Designing a minibinder for ImmR

The target is the HTH-type transcriptional regulator ImmR from Pelotomaculum.

Target sequence: MTLGRRLKKARESRELTQVELGRLIGVTDATINRYEKDLRSPDPSTLKKLASVLETSVDYLLETTKGPDHDFEQLWPEGIKVLRRAHNKLSDTERERMLRLINAFIKEAEDEAEKGKK

Starting binder: SDEEDDDEFISRLERILRRLLKLLKRNGVKDKKKIQQVFEMVAKVIEAFMDGDDGAEKVVKELFEFIAKIL

Computed backbone of the complex, before any changes:
């Protein structure tokens, strides 16, 4: 996965348009589009701004030496097998319930982390 | 088709779990063994759902308590 594809994935996970991301870091939407298509590479200071706004790391955006998503796959190598088994075993209703429960749990953990900072 | 639905479920769950990884890292949890333990407990939650019963609530509680300790 290229830098441009990682940038696009991070932007979309934050539900930002190219225009909105450009406004937040001080470039045009055309410049964001060029970054995402790998037609132009952001300089180091722009990468730091992108990582900050997108709540990711420069290392994730530049992860060409370790391959895409290597942290997740290295930390949990059996994960895809577990996810595939869950898909095959669970009904649509059960899958939605599990997604809601896990999402609610992570939301609760995020809220507790915020309280600890106050 | 059904294959597209398969990719959607797995993709949605992966996004949720990557959000958990991001939460841990942003709060200073960088020890690979602790992060691996968190995801092993996530696997236990998912397996409890596959077994179809009450064990899932207990495992979710244990996972939350462990994460609260390390945050």
């Amino acid at each position: 996965m290229t830098l441009g594809r990682r940038l696009k994935k991070a932007r979309e996970s934050r539900e930002l348009t190219q225009v909105e991301l450009g406004r937040l870091i001080g470039v045009t939407d055309a410049t964001i589009n060029r970054y995402e298509k790998d037609l132009r590479s952001p300089d180091p200071s722009t990468l730091k701004k992108l990582a900050s706004v997108l709540e990711t790391s420069v290392d994730y955006l530049l992860e060409t030496t370790k391959g895409p998503d290597h942290d997740f796959e290295q930390l949990w190598p059996e994960g895809i097998k577990v996810l595939r088994r869950a898909h095959n075993k669970l009904s649509d209703t059960e899958r939605e319930r599990m997604l809601r429960l896990i999402n609610a749990f992570i939301k609760e953990a995020e809220d507790e982390a915020e309280k600890g900072k106050k | 088709s059904d294959e597209e639905d398969d990719d959607e479920f797995i993709s949605r769950l992966e996004r949720i779990l990557r959000r958990l990884l991001k939460l841990l890292k942003r709060n200073g949890v960088k020890d690979k063994k602790k992060i691996q333990q968190v995801f092993e407990m996530v696997a236990k939650v998912i397996e409890a759902f596959m077994d179809g019963d009450d064990g899932a609530e207990k495992v979710v509680k244990e996972l939350f308590e462990f994460i609260a300790k390390i945050l």

Every structure described here, and every gain, loss or tie, is a computational estimate rather than a measurement.

1. After I10V, E14A, M50I and A68Q, is the binder predicted to attach better than before? Yes, it is, and this design becomes the incumbent. I50 keeps methionine's contacts with target R85, A86, K89 and L90, perhaps holding them with a less flexible side chain. V10 loses target I80, A14 withdraws from target L83, and Q68 only grazes the target, so the contacts do not readily explain the gain.

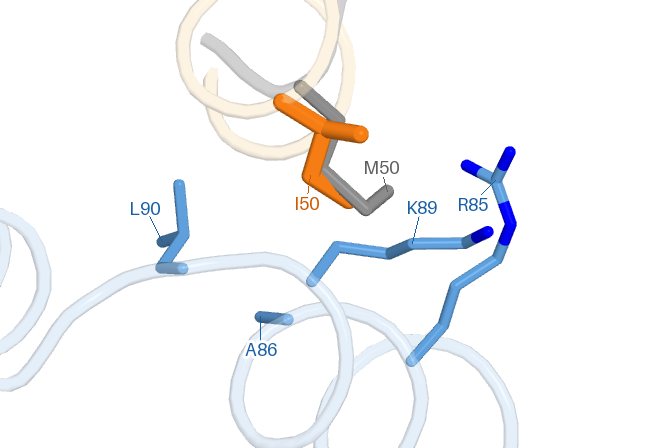
M50I beside target R85, A86, K89 and L90, with the old side chain gray, the new one orange and target residues blue. These views use one predicted model apiece and draw its polar contacts as dashes; some don't hold up in repeat predictions, and the text doesn't count them.

2. Do R15E, L23E and L63I confer improved recognition of the target? No, predicted recognition worsens, and the incumbent stays. Binder L23 lies against target A109 and E110, whereas E23 loses A109 and puts a negative charge beside E110. Repulsion is a plausible cause, since binder position 15 stays off the interface and I63 still meets target F105.

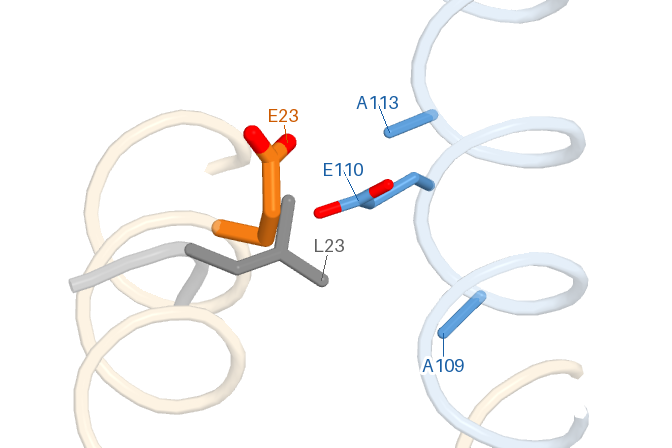
L23E with target A109, E110 and A113.

3. Would R18W, R19D and L23R be a step backward? Yes, predicted binding worsens sharply, so they are dropped. Binder R18 and R19 form salt bridges with target D69 and E110, respectively, and R19 also hydrogen-bonds to target N103. W18 and D19 keep none of these bonds. R23 makes its own bridge to target E110, apparently too little to compensate.

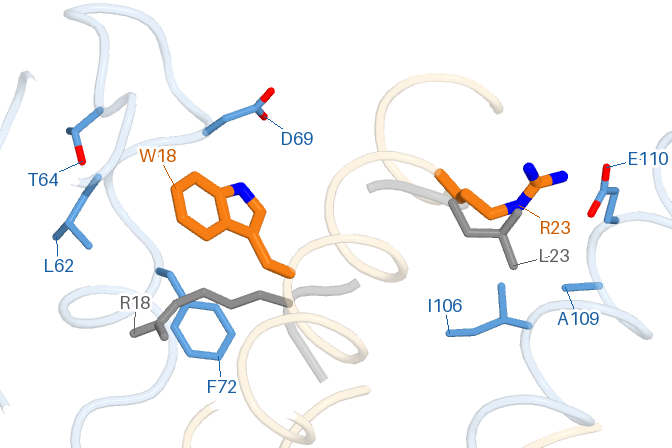
L23R and R18W with target residues including D69, F72, A109 and E110.

4. Is the D5A, L13M and F64Y variant an upgrade or a downgrade? Neither; it is predicted to be a sideways move, leaving the incumbent in place. M13 keeps target L83 and L99 and reaches I102 as well, but binder A43 loses target V82. Y64 covers the same residues as phenylalanine, and binder position 5 remains marginal.

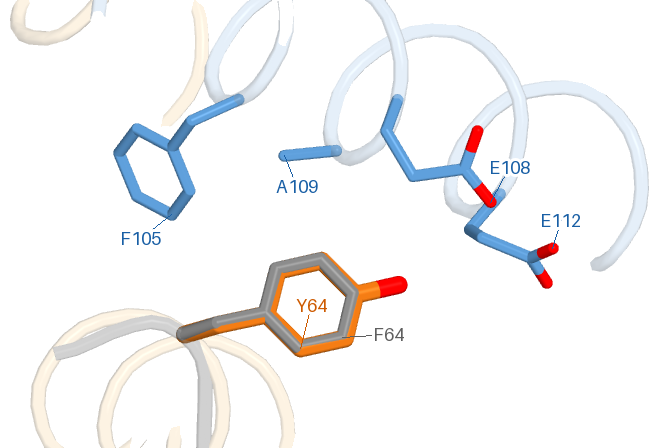
F64Y with target F105, E108, A109 and E112, the old binder superimposed on the new pose.

5. With D5H, D7W and F9Y, does the binder attach better? No, it is predicted to attach less well, and the incumbent stands. Binder F9 nestles among target A86, H87, R95, M98 and L99, while Y9 retains only R95 and L99. The added hydroxyl may suit this largely nonpolar site poorly, although H5 and W7, which make no lasting contact, could also contribute.

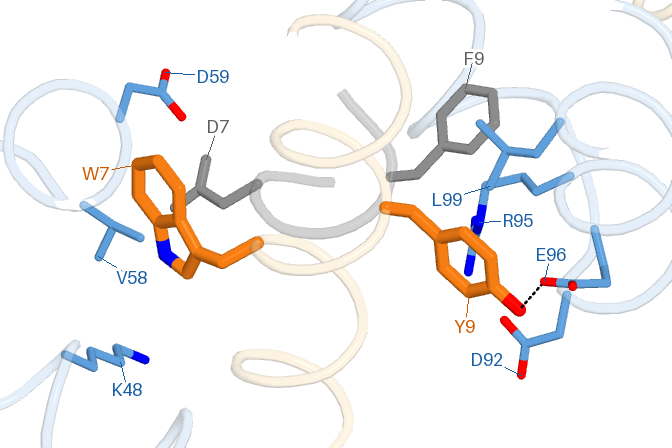
F9Y and D7W with target residues including R95, E96 and L99.

6. Do D5L, R26V and D53H improve recognition? No; predicted recognition is essentially unaffected, and none is kept. L5 gains packing against target R84 and H87, while H53 gives up aspartate's salt bridge to target R97. These effects may cancel, with V26 remaining at the fringe.

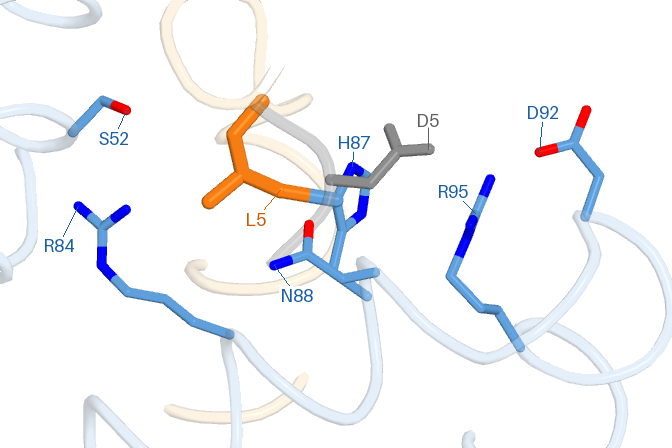
D5L with target residues including R84 and H87.

7. Would E4L, L17M and A43T set the binder back? No, the prediction is more like standing still, so the incumbent remains. T43 adds a hydrogen bond to target W76, as does the backbone of binder F39. M17 meets target F72 and W76 just as leucine does, and L4 stays off the interface. Lost packing against target R84 and I102 may offset the new bonds.

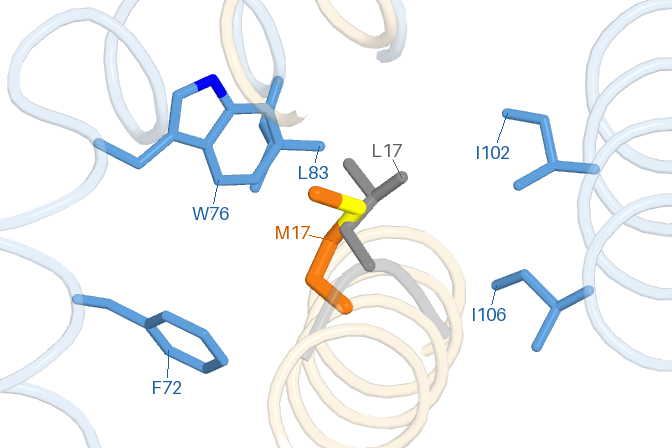
L17M with target F72, W76, L83, I102 and I106.

8. For binding, is the F39D and E47F variant an upgrade or a downgrade? A large predicted downgrade, and it is discarded. Binder F39 rests against the rings of target F72 and W76. D39 hydrogen-bonds to W76 but loses F72, and a charge is probably costly in such greasy surroundings. E47F also removes a salt bridge to target R85, so the blame cannot be assigned to one mutation.

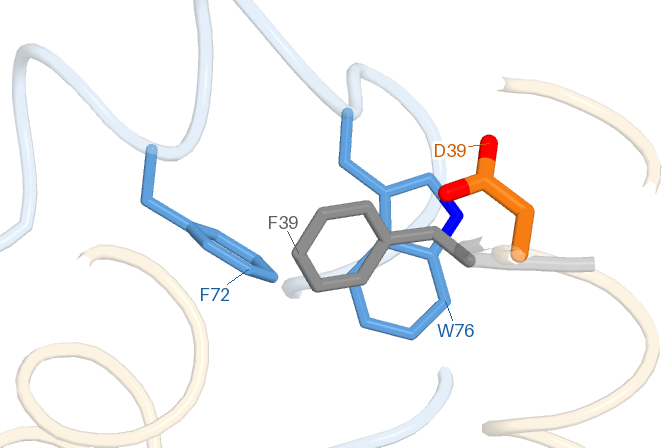
F39D with target F72 and W76.

9. After L13M, K22R and K25R, does the binder attach better than before? Yes, it is predicted to, and this design becomes the incumbent. Where K22 has no stable partner, R22 forms a salt bridge with target D69. R25 keeps lysine's bridge to target D71 and adds a hydrogen bond to the target backbone at P68. M13 adds target M98 and I102. Since L13M also appears in the neutral design 4, the arginines, with their broad hydrogen-bonding tips, seem the likelier contributors.

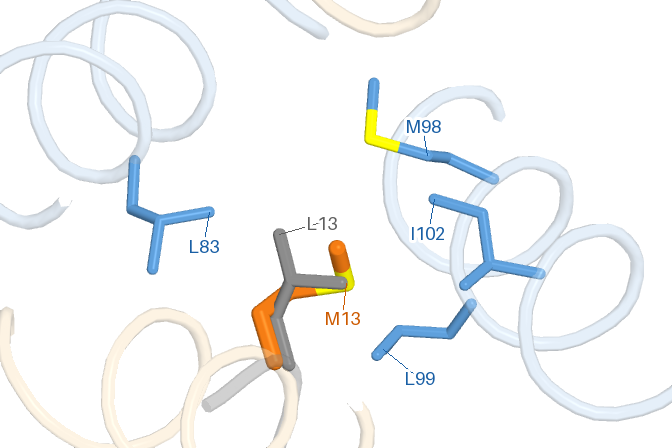
L13M with target L83, M98, L99 and I102.

10. Do A43S and V60L confer improved recognition? Yes, predicted recognition improves, and both join the incumbent. S43 hydrogen-bonds to target W76, which alanine only brushes, while the longer L60 settles against target L101 and F105. Threonine also bonds to that tryptophan in design 7 without a net gain, so the leucine's reach or serine's smaller size may matter too.

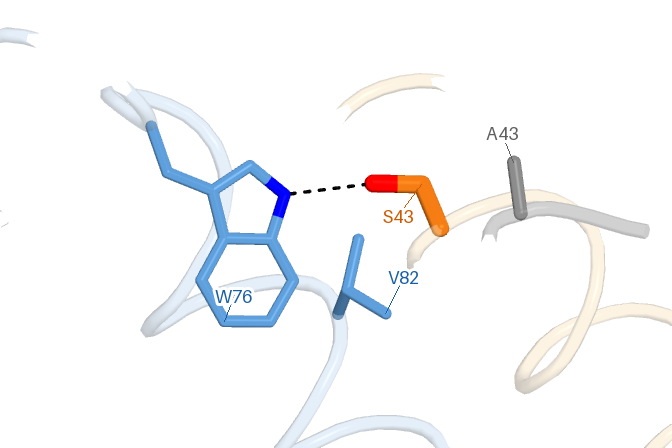
A43S with target W76 and V82.

11. Would S11G, K32R, I35L and Q36R be a step backward? No, predicted binding stays about level, and the incumbent holds. R32 trades packing against target L75 for a salt bridge to D71, and R36 adds a hydrogen bond to the target backbone at Q74. L35 still meets target L75. G11 forfeits little contact, but glycine may loosen the first helix and mask any benefit.

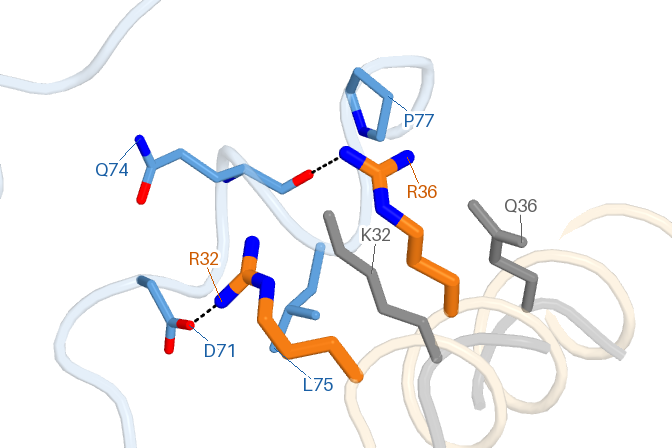
Q36R and K32R with target D71, Q74, L75 and P77.

12. Is the I16L, L23F and Q36R variant an upgrade or a downgrade? A predicted upgrade, and it takes over as the incumbent. The larger F23 keeps target A109 and E110 and extends to A113. L16 exchanges target I106 for I102, while R36 lies against target L75 as glutamine does. Better nonpolar packing along this target helix by F23 and L16 is a reasonable inference, though neither is tested alone.

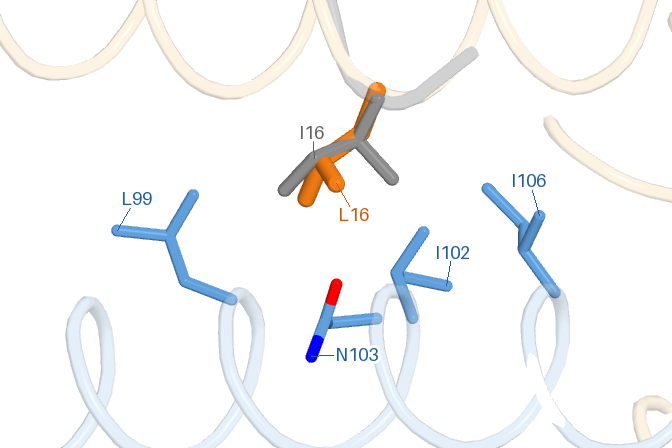
I16L with target L99, I102, N103 and I106.

13. With L21P and I46P, does the binder attach better? No, it is predicted to attach less well, and neither is kept. P21 holds target L75 but loses D69 and F72, and P46 exchanges target W76 for A86. Both sit in binder helices, which proline probably strains because it cannot donate a backbone hydrogen bond.

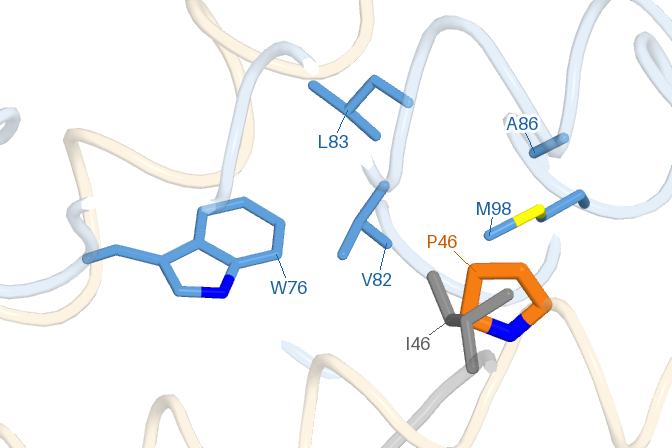
I46P with target W76, V82, L83, A86 and M98.

14. Do R22G, E40L and F64I improve recognition of the target? No, predicted recognition worsens, leaving the incumbent unchanged. G22 abandons the salt bridge to target D69, and nearby binder R18 and R25 lose their bonds to the target backbone. I64 reaches only target F105, whereas phenylalanine also spans E108, A109 and E112. Either loss could matter; L40 hardly meets the target.

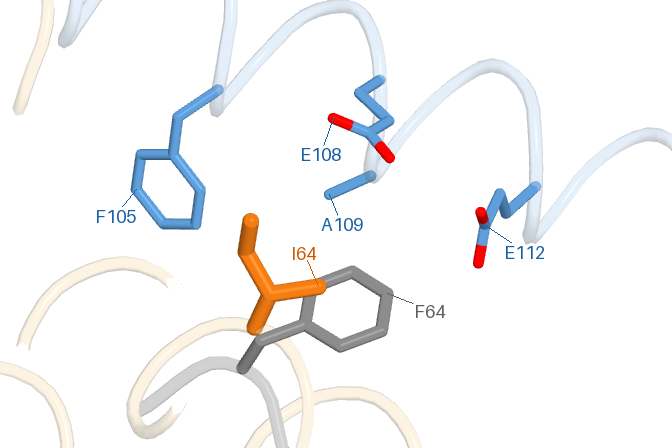
F64I with target F105, E108, A109 and E112.

15. Would D6E, R12L, S43G and I46W be a step backward? Yes, predicted binding worsens, and the incumbent stays. L12 loses the salt bridge to target E96, and G43 loses the hydrogen bond to target W76, while E6 preserves aspartate's bonds. W46 adds target G79 and L83, but its bulk may crowd the site or simply fail to repay the polar losses.

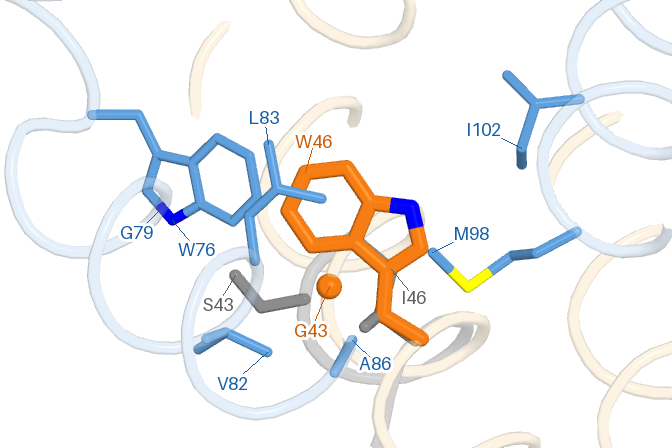
I46W and S43G with target residues including W76, G79, V82, L83 and M98.

16. For binding, is the F23K, E47P, F49L and L60I variant an upgrade or a downgrade? A steep predicted downgrade, so it is set aside. K23 loses target A109 and A113, and the smaller L49 loses target E94 and L101. P47 removes the bridge to target R85 and may distort the binder's second helix. I60 meets both target L101 and F105, making it a less likely culprit.

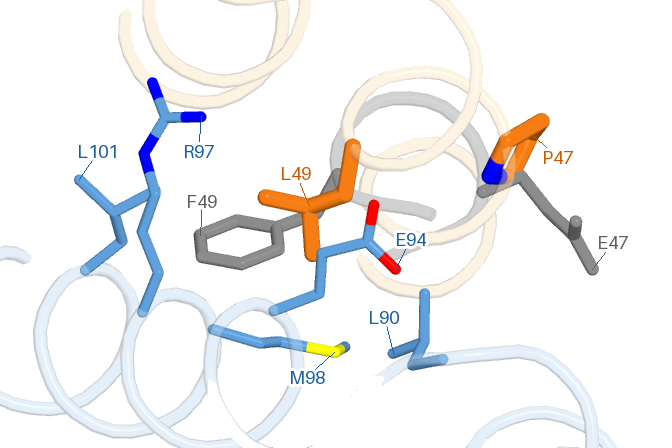
F49L and E47P with target L90, E94, R97, M98 and L101, the old binder superimposed on the new pose.

The best overall is design 12, which carries the mutations of designs 1, 9 and 10 along with its own. It is predicted to bind far better than the start, and its interface is modelled with confidence.

Final binder: SDEEDDDEFVSRMARLLRRLLRFLRRNGVKDKKKIRQVFEMVSKVIEAFIDGDDGAEKVLKELFEFIQKIL

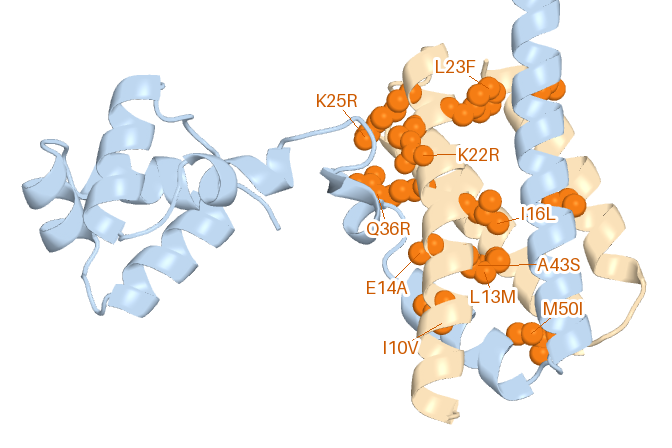
The final complex, with the target pale blue, the binder pale orange and side chains that differ from the start as orange spheres.

What does this target want from a binder? The predictions favor a broad nonpolar face. Binder F9 and M13 meet target L99; binder L17, L21 and F39 cover the target's F72, L75 and W76 patch; and binder I46, F49 and I50 lie over target V82, L90 and M98. Binder L60, L63, F64 and I67 gather around target F105. Phenylalanine is the favored choice at binder positions 9, 23, 39, 49 and 64, along with a small hydroxyl side chain at 43, facing target W76.

Around this face, the predictions favor complementary charges: binder arginines at 12, 18, 19, 22 and 25 for target E96, D69, E110 and D71, and acidic residues at binder positions 6 and 47 for target R84 and R85. They disfavor designs that put a charge at binder position 23 or 39, place proline in a helix, shrink the aromatic contacts or remove those arginines. Extra contacts alone do not ensure a predicted gain, and because the mutations come in groups, each single-position preference remains an inference.